# Side-chain changes in a minibinder against a bacterial pyridoxamine 5'-phosphate oxidase domain protein

The target is a bacterial protein containing a pyridoxamine 5'-phosphate oxidase N-terminal domain. The site is made largely of loops, bordered by helices and strands, and the binder has 82 residues. All structures and binding effects here are computed estimates, untested by experiment.

Target sequence: MKTTIDSTIKQYINQSVLCWLATLDEDHFPNVSPKEMFTCIDDKTLLIANIASPNSVRNIRVHNKVCVSFIDVFVQKGYKVKGIARIIEKNDIDFETKAGIIKSLFTDKFPIHELIEIEVQKIALIQAPSYVLFPEITAEEQIESAKQTYHKQL

Starting binder: GRRRSRADRDLDSLVNLLHFDVTDDDIRSIGDDEDRAEMLRHIEYAKESFEAVLDDDDFSPEVKAYAREQVARAERYLDRYQ

Each candidate is built from the best design so far and compared with it. Substitutions are always in the binder.

## 1. R3→Y, D21→E and M39→Y

With R3→Y, D21→E and M39→Y, predicted binding is essentially unaffected. In helix 3, Y39 keeps methionine's packing against target P54 and R58 and adds a hydrogen bond to N55. In the loops, E21 makes a backbone hydrogen bond to target N55, while Y3 only grazes target Q15. The extra bonds bring no net benefit, and the starting design stays.

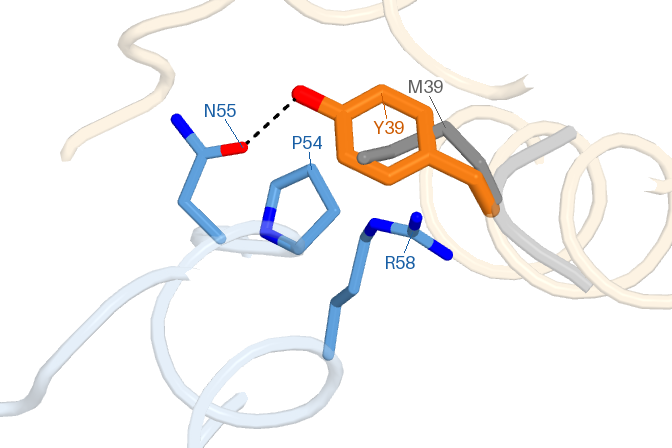
M39→Y beside target P54, N55 and R58, with the old side chain gray, the new one orange and target residues blue. Here and below, any dashes link polar atoms that lie close in one sampled model; only those that persist from model to model count as bonds in the text.

## 2. L14→Y

L14→Y leaves modeled binding to the target about the same. Leucine in helix 1 rests on target T107 and F110, and the larger tyrosine also reaches K109. The ring fits, but the substitution is not kept.

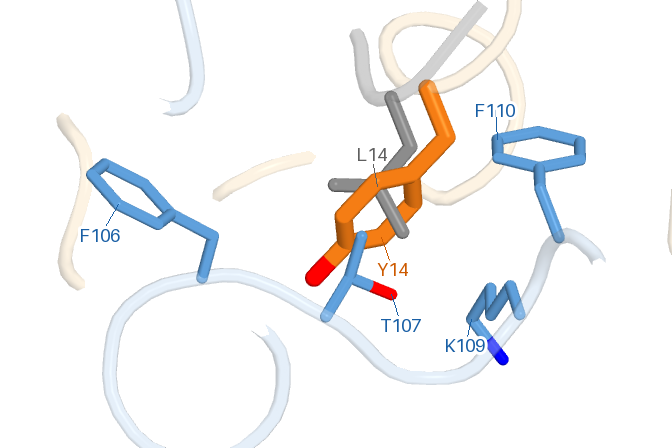
L14→Y with target F106, T107, K109 and F110.

## 3. S29→R

In the S29→R variant, predicted recognition of the target is better. Serine in helix 2 has no consistent partner, whereas arginine forms salt bridges with target D25 and D27. A long, positive side chain plausibly suits this acidic loop. This becomes the best design so far.

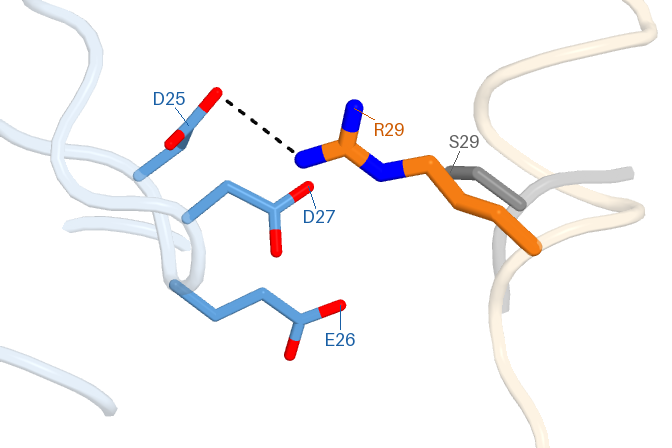
S29→R near target D25, E26 and D27.

## 4. S13→E, L14→Y and H42→S

Together, S13→E, L14→Y and H42→S likely favor complex formation. In helix 1, L14 makes only glancing contacts by this stage, while Y14 settles against target M37, F106, T107 and F110. E13 brushes target E36, where serine had no partner. In helix 3, S42 retains histidine's contact with target P54 and hydrogen bond to E114, but lets go of V57.

Aromatic packing is a tempting explanation, yet L14→Y alone was neutral in the earlier background, so no single substitution gets the credit. All three carry forward.

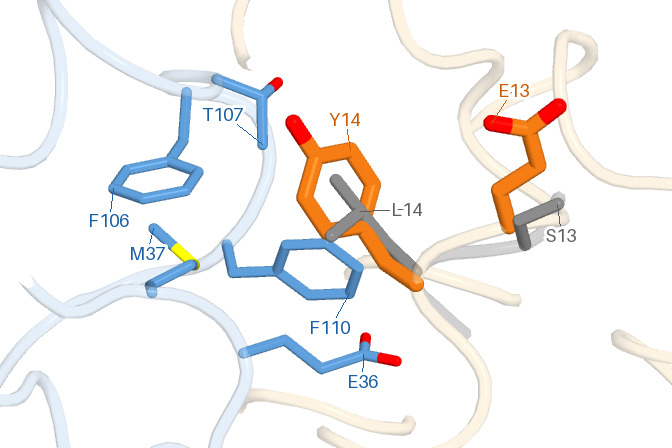
L14→Y and S13→E with target E36, M37, F106, T107 and F110.

## 5. E48→F

Owing to E48→F, the modeled complex weakens sharply. Glutamate in helix 3 hydrogen-bonds to target H113, while phenylalanine cannot and finds no lasting contact. Binder H19, D21 and D26 also lose or rearrange bonds around target S53 and N55, so the damage may extend beyond one pair. E48 stays.

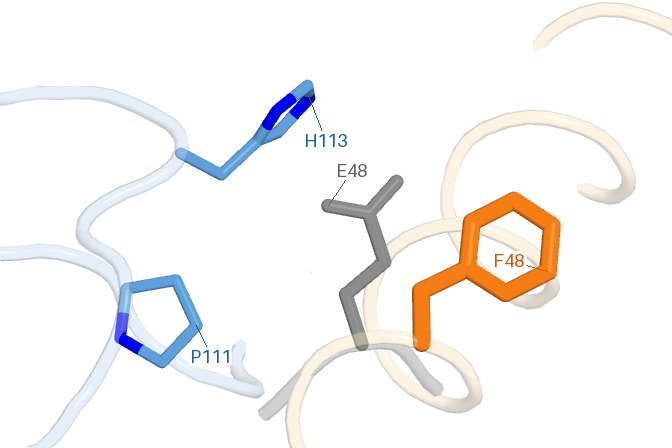
E48→F beside target P111 and H113.

## 6. L11→V

With L11→V, expected binding hardly changes. The shorter side chain in helix 1 still lies against target K109 but no longer reaches T107, a contact that seems dispensable. Leucine is retained.

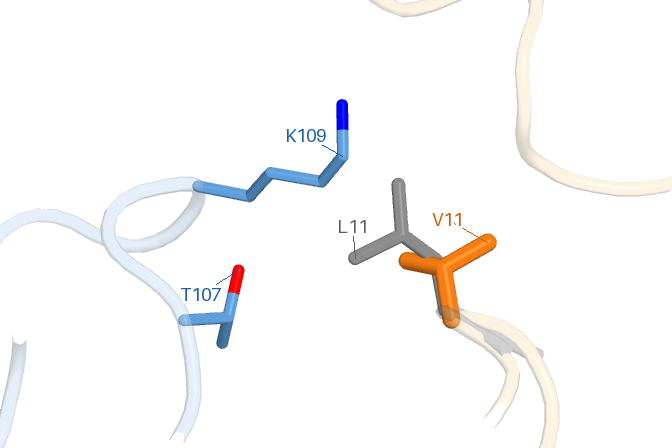
L11→V with target T107 and K109.

## 7. L17→V

L17→V leaves predicted binding much as it is. At this helix 1 position, both side chains contact target E36, M37, I51 and F110, so leucine's extra carbon appears to add little. Valine is not adopted.

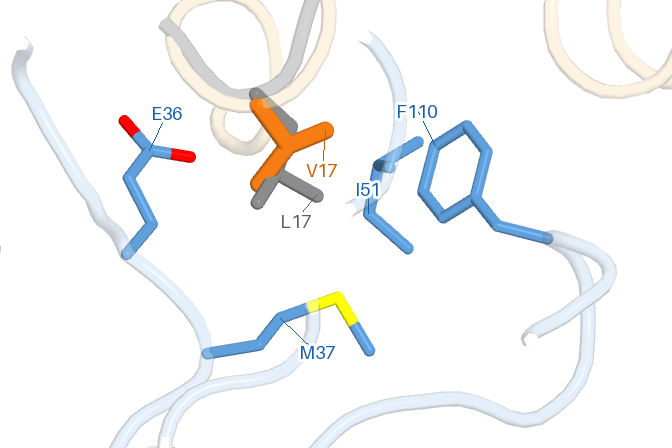
L17→V among target E36, M37, I51 and F110.

## 8. R2→M

In the R2→M variant, computed recognition of the target is intact. Either residue in this terminal loop merely skims target Q15, which probably explains why the charge matters little. Arginine remains.

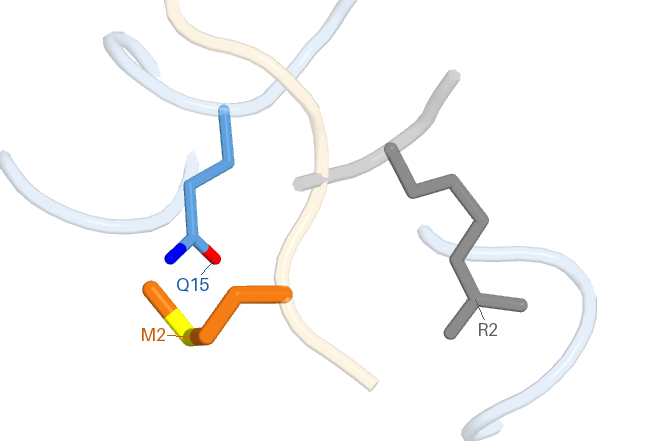
R2→M near target Q15, with the old binder overlaid on the new pose.

## 9. R6→V, E48→N and F59→L

The combination of R6→V, E48→N and F59→L likely disfavors complex formation. From its loop, R6 hydrogen-bonds to the backbone of target I13, N14 and F38. Valine has no side-chain donors and keeps only the packing on target F106. N48 loses the bond to target H113, while L59, in a later loop, preserves contact with target F110.

The lost hydrogen bonds are plausible causes, though their shares cannot be separated. The set is dropped.

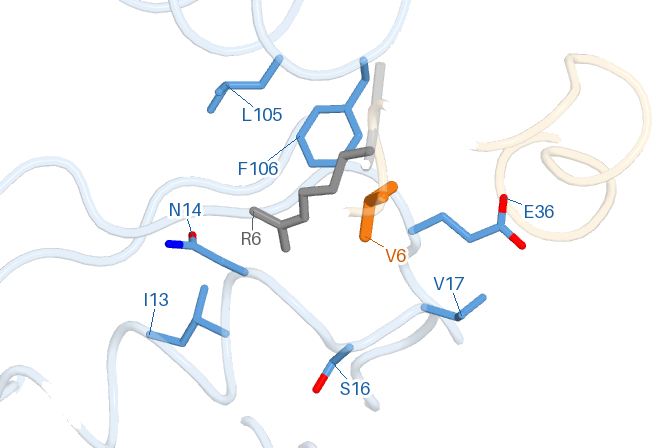
R6→V with target I13, N14, S16, V17, E36, L105 and F106.

## 10. D35→S

After D35→S, the predicted complex holds about as well as before. Aspartate in helix 3 forms a salt bridge with target R58, which serine scarcely reaches. The pair may be too exposed to water to contribute much. D35 is kept.

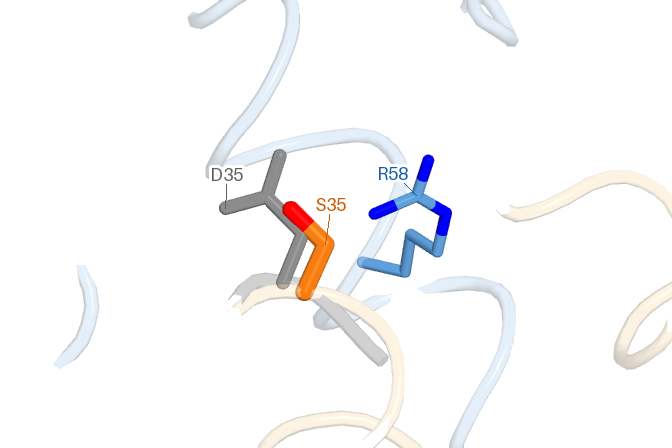
D35→S beside target R58.

## 11. F20→W, I43→M and S49→D

With F20→W, I43→M and S49→D, predicted binding suffers badly. Beforehand, loop residue F20 and helix 3 residue I43 both rest on target P54, and S49 hydrogen-bonds to the backbone of target I51. The variant cannot be placed reliably, so its contacts are unknown. Crowding at the proline or a poorly accommodated charge could be responsible. None of these carries forward.

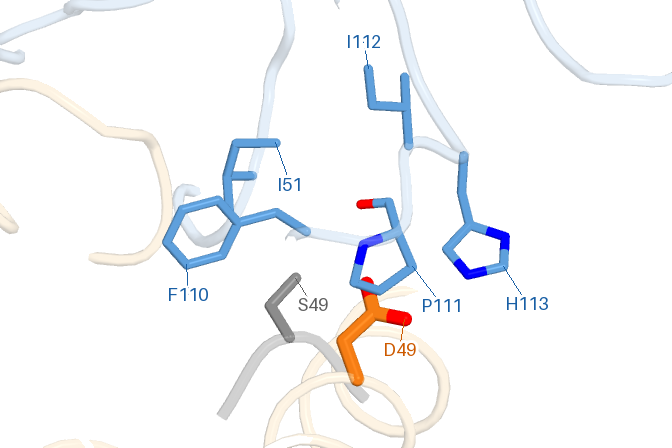
S49→D near target I51, F110, P111, I112 and H113, with the variant overlaid on the earlier design's pose.

## 12. E48→V

E48→V greatly weakens modeled binding to the target. Valine gives up the hydrogen bond to target H113 and only grazes P111, and binder S42 loses its bond to target E114. Since a much smaller side chain fares like phenylalanine, bulk alone is an unlikely explanation. Glutamate stays.

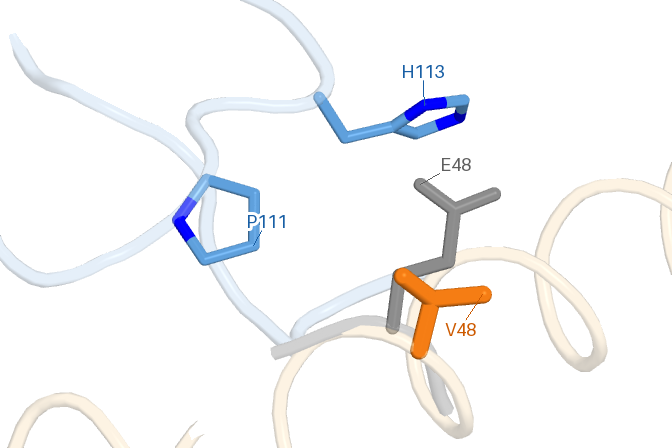
E48→V with target P111 and H113.

## 13. E48→A

In the E48→A variant, predicted recognition of the target is far poorer. Alanine makes only faint contact with target P111 and H113, and the bonds around target S53 and N55 shift again. Even a methyl group is costly, which points to the loss of glutamate's reach and carboxylate. The substitution is discarded.

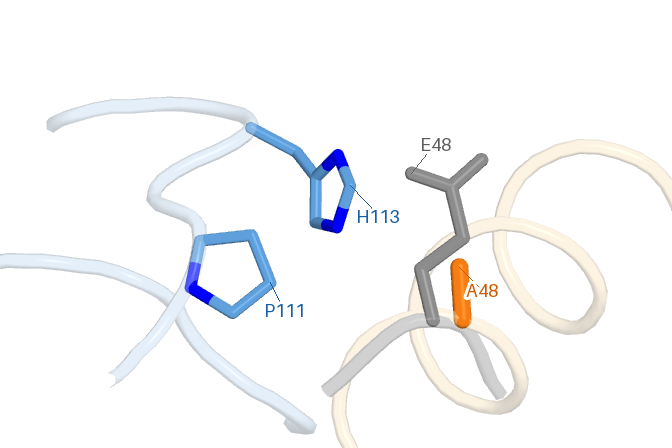
E48→A next to target P111 and H113.

## 14. I43→T

I43→T likely leaves complex formation unaffected. The smaller, more polar threonine in helix 3 nearly loses contact with target P54, perhaps harmlessly because other binder residues also surround that proline. Isoleucine remains.

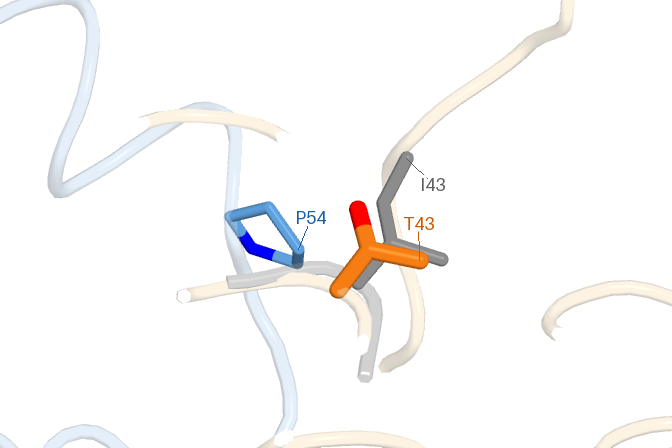
I43→T beside target P54.

## 15. L17→N

Owing to L17→N, the modeled complex strengthens. Asparagine leaves target M37, I51 and F110 and sits against target L18 and E36. Meanwhile, binder R9 gains hydrogen bonds to the backbone of target V17 and E36, and binder L18 meets target I51, although binder N16 loses contacts.

The benefit may come from this local resettling, but the contacts do not establish the cause. This is now the best design so far.

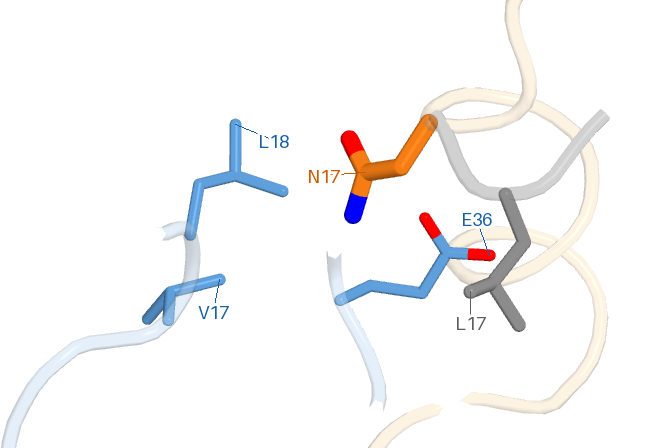
L17→N with target V17, L18 and E36, the old binder overlaid on the new pose.

## 16. A52→M

With A52→M, expected binding suffers. Alanine in helix 3 just skirts target K109 and P111, while methionine presses against P111. Elsewhere, binder S49 stops packing on target I51 and binder D26 loses its bond to target N55. The added bulk may nudge the binder out of position, and alanine is retained.

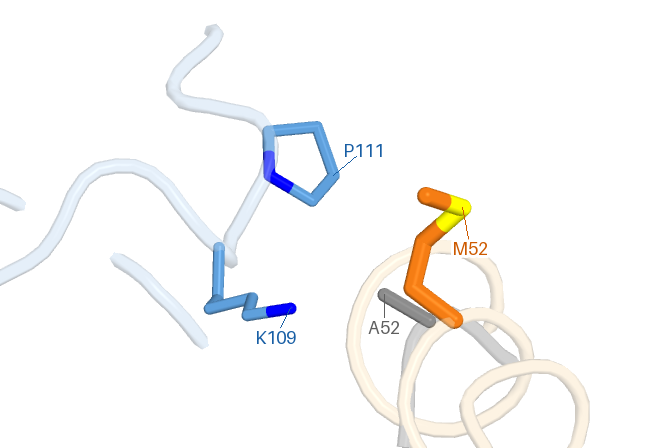
A52→M near target K109 and P111.

## 17. S42→H, Y45→G and D56→W

Together, S42→H, Y45→G and D56→W are predicted to weaken binding severely. H42 regains contact with target V57. G45 trades tyrosine's packing on target H113 and E114 for a backbone hydrogen bond, and glycine may also loosen helix 3. In the following loop, W56 replaces the salt bridge to target K109 with a bond to its backbone.

Binder E48 also loses its hydrogen bond to target H113, echoing earlier setbacks, though no one substitution can be blamed. The set is not kept.

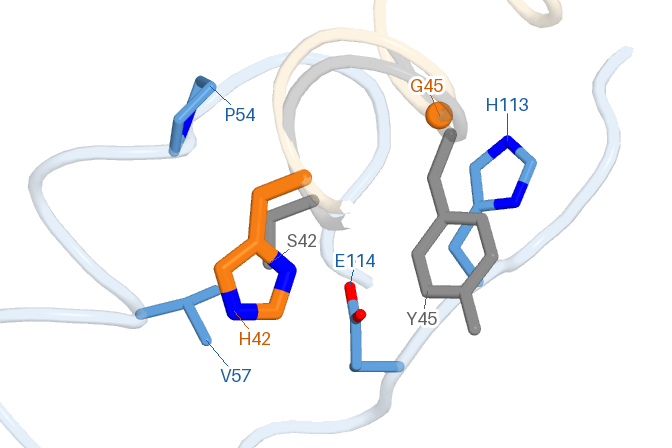
S42→H and Y45→G with target P54, V57, H113 and E114.

## What this target wants from a binder

The best design overall is candidate 15, carrying S13→E, L14→Y, L17→N, S29→R and H42→S. Its interface is modeled with confidence, and its predicted binding is far better than the starting design's.

Final binder: GRRRSRADRDLDEYVNNLHFDVTDDDIRRIGDDEDRAEMLRSIEYAKESFEAVLDDDDFSPEVKAYAREQVARAERYLDRYQ

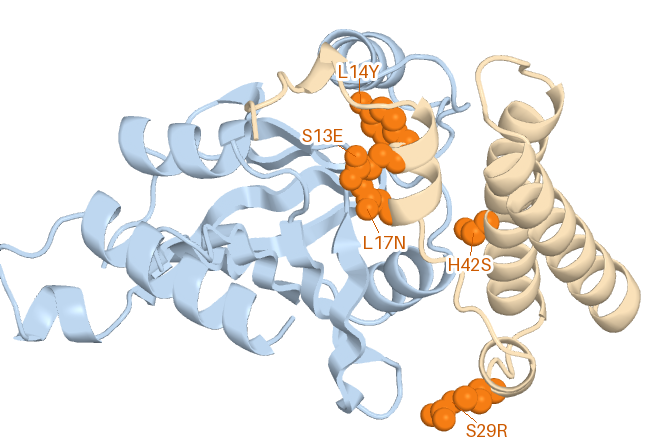
The final complex, with the target pale blue, the binder pale orange and side chains that differ from the start as orange spheres.

The predictions most clearly favor glutamate at binder position 48, facing target H113. They also favor arginine at 29 beside the target's acidic loop, asparagine over leucine at 17, and a small residue at 52. Y14 against the target's M37, F106 and F110 patch is supported only in combination with E13 and S42.

Binder F20 and M39 cover target P54, and V53 and F59 cover target F110. Binder R6, Y45, S49 and D56 supply backbone bonds, packing and a salt bridge, and seem worth preserving, though each was changed only within a group. Positions 2, 11, 35 and 43 tolerate the replacements tried.

The models argue against nonpolar residues at 48, added bulk at 52, and assuming that more contacts mean tighter binding.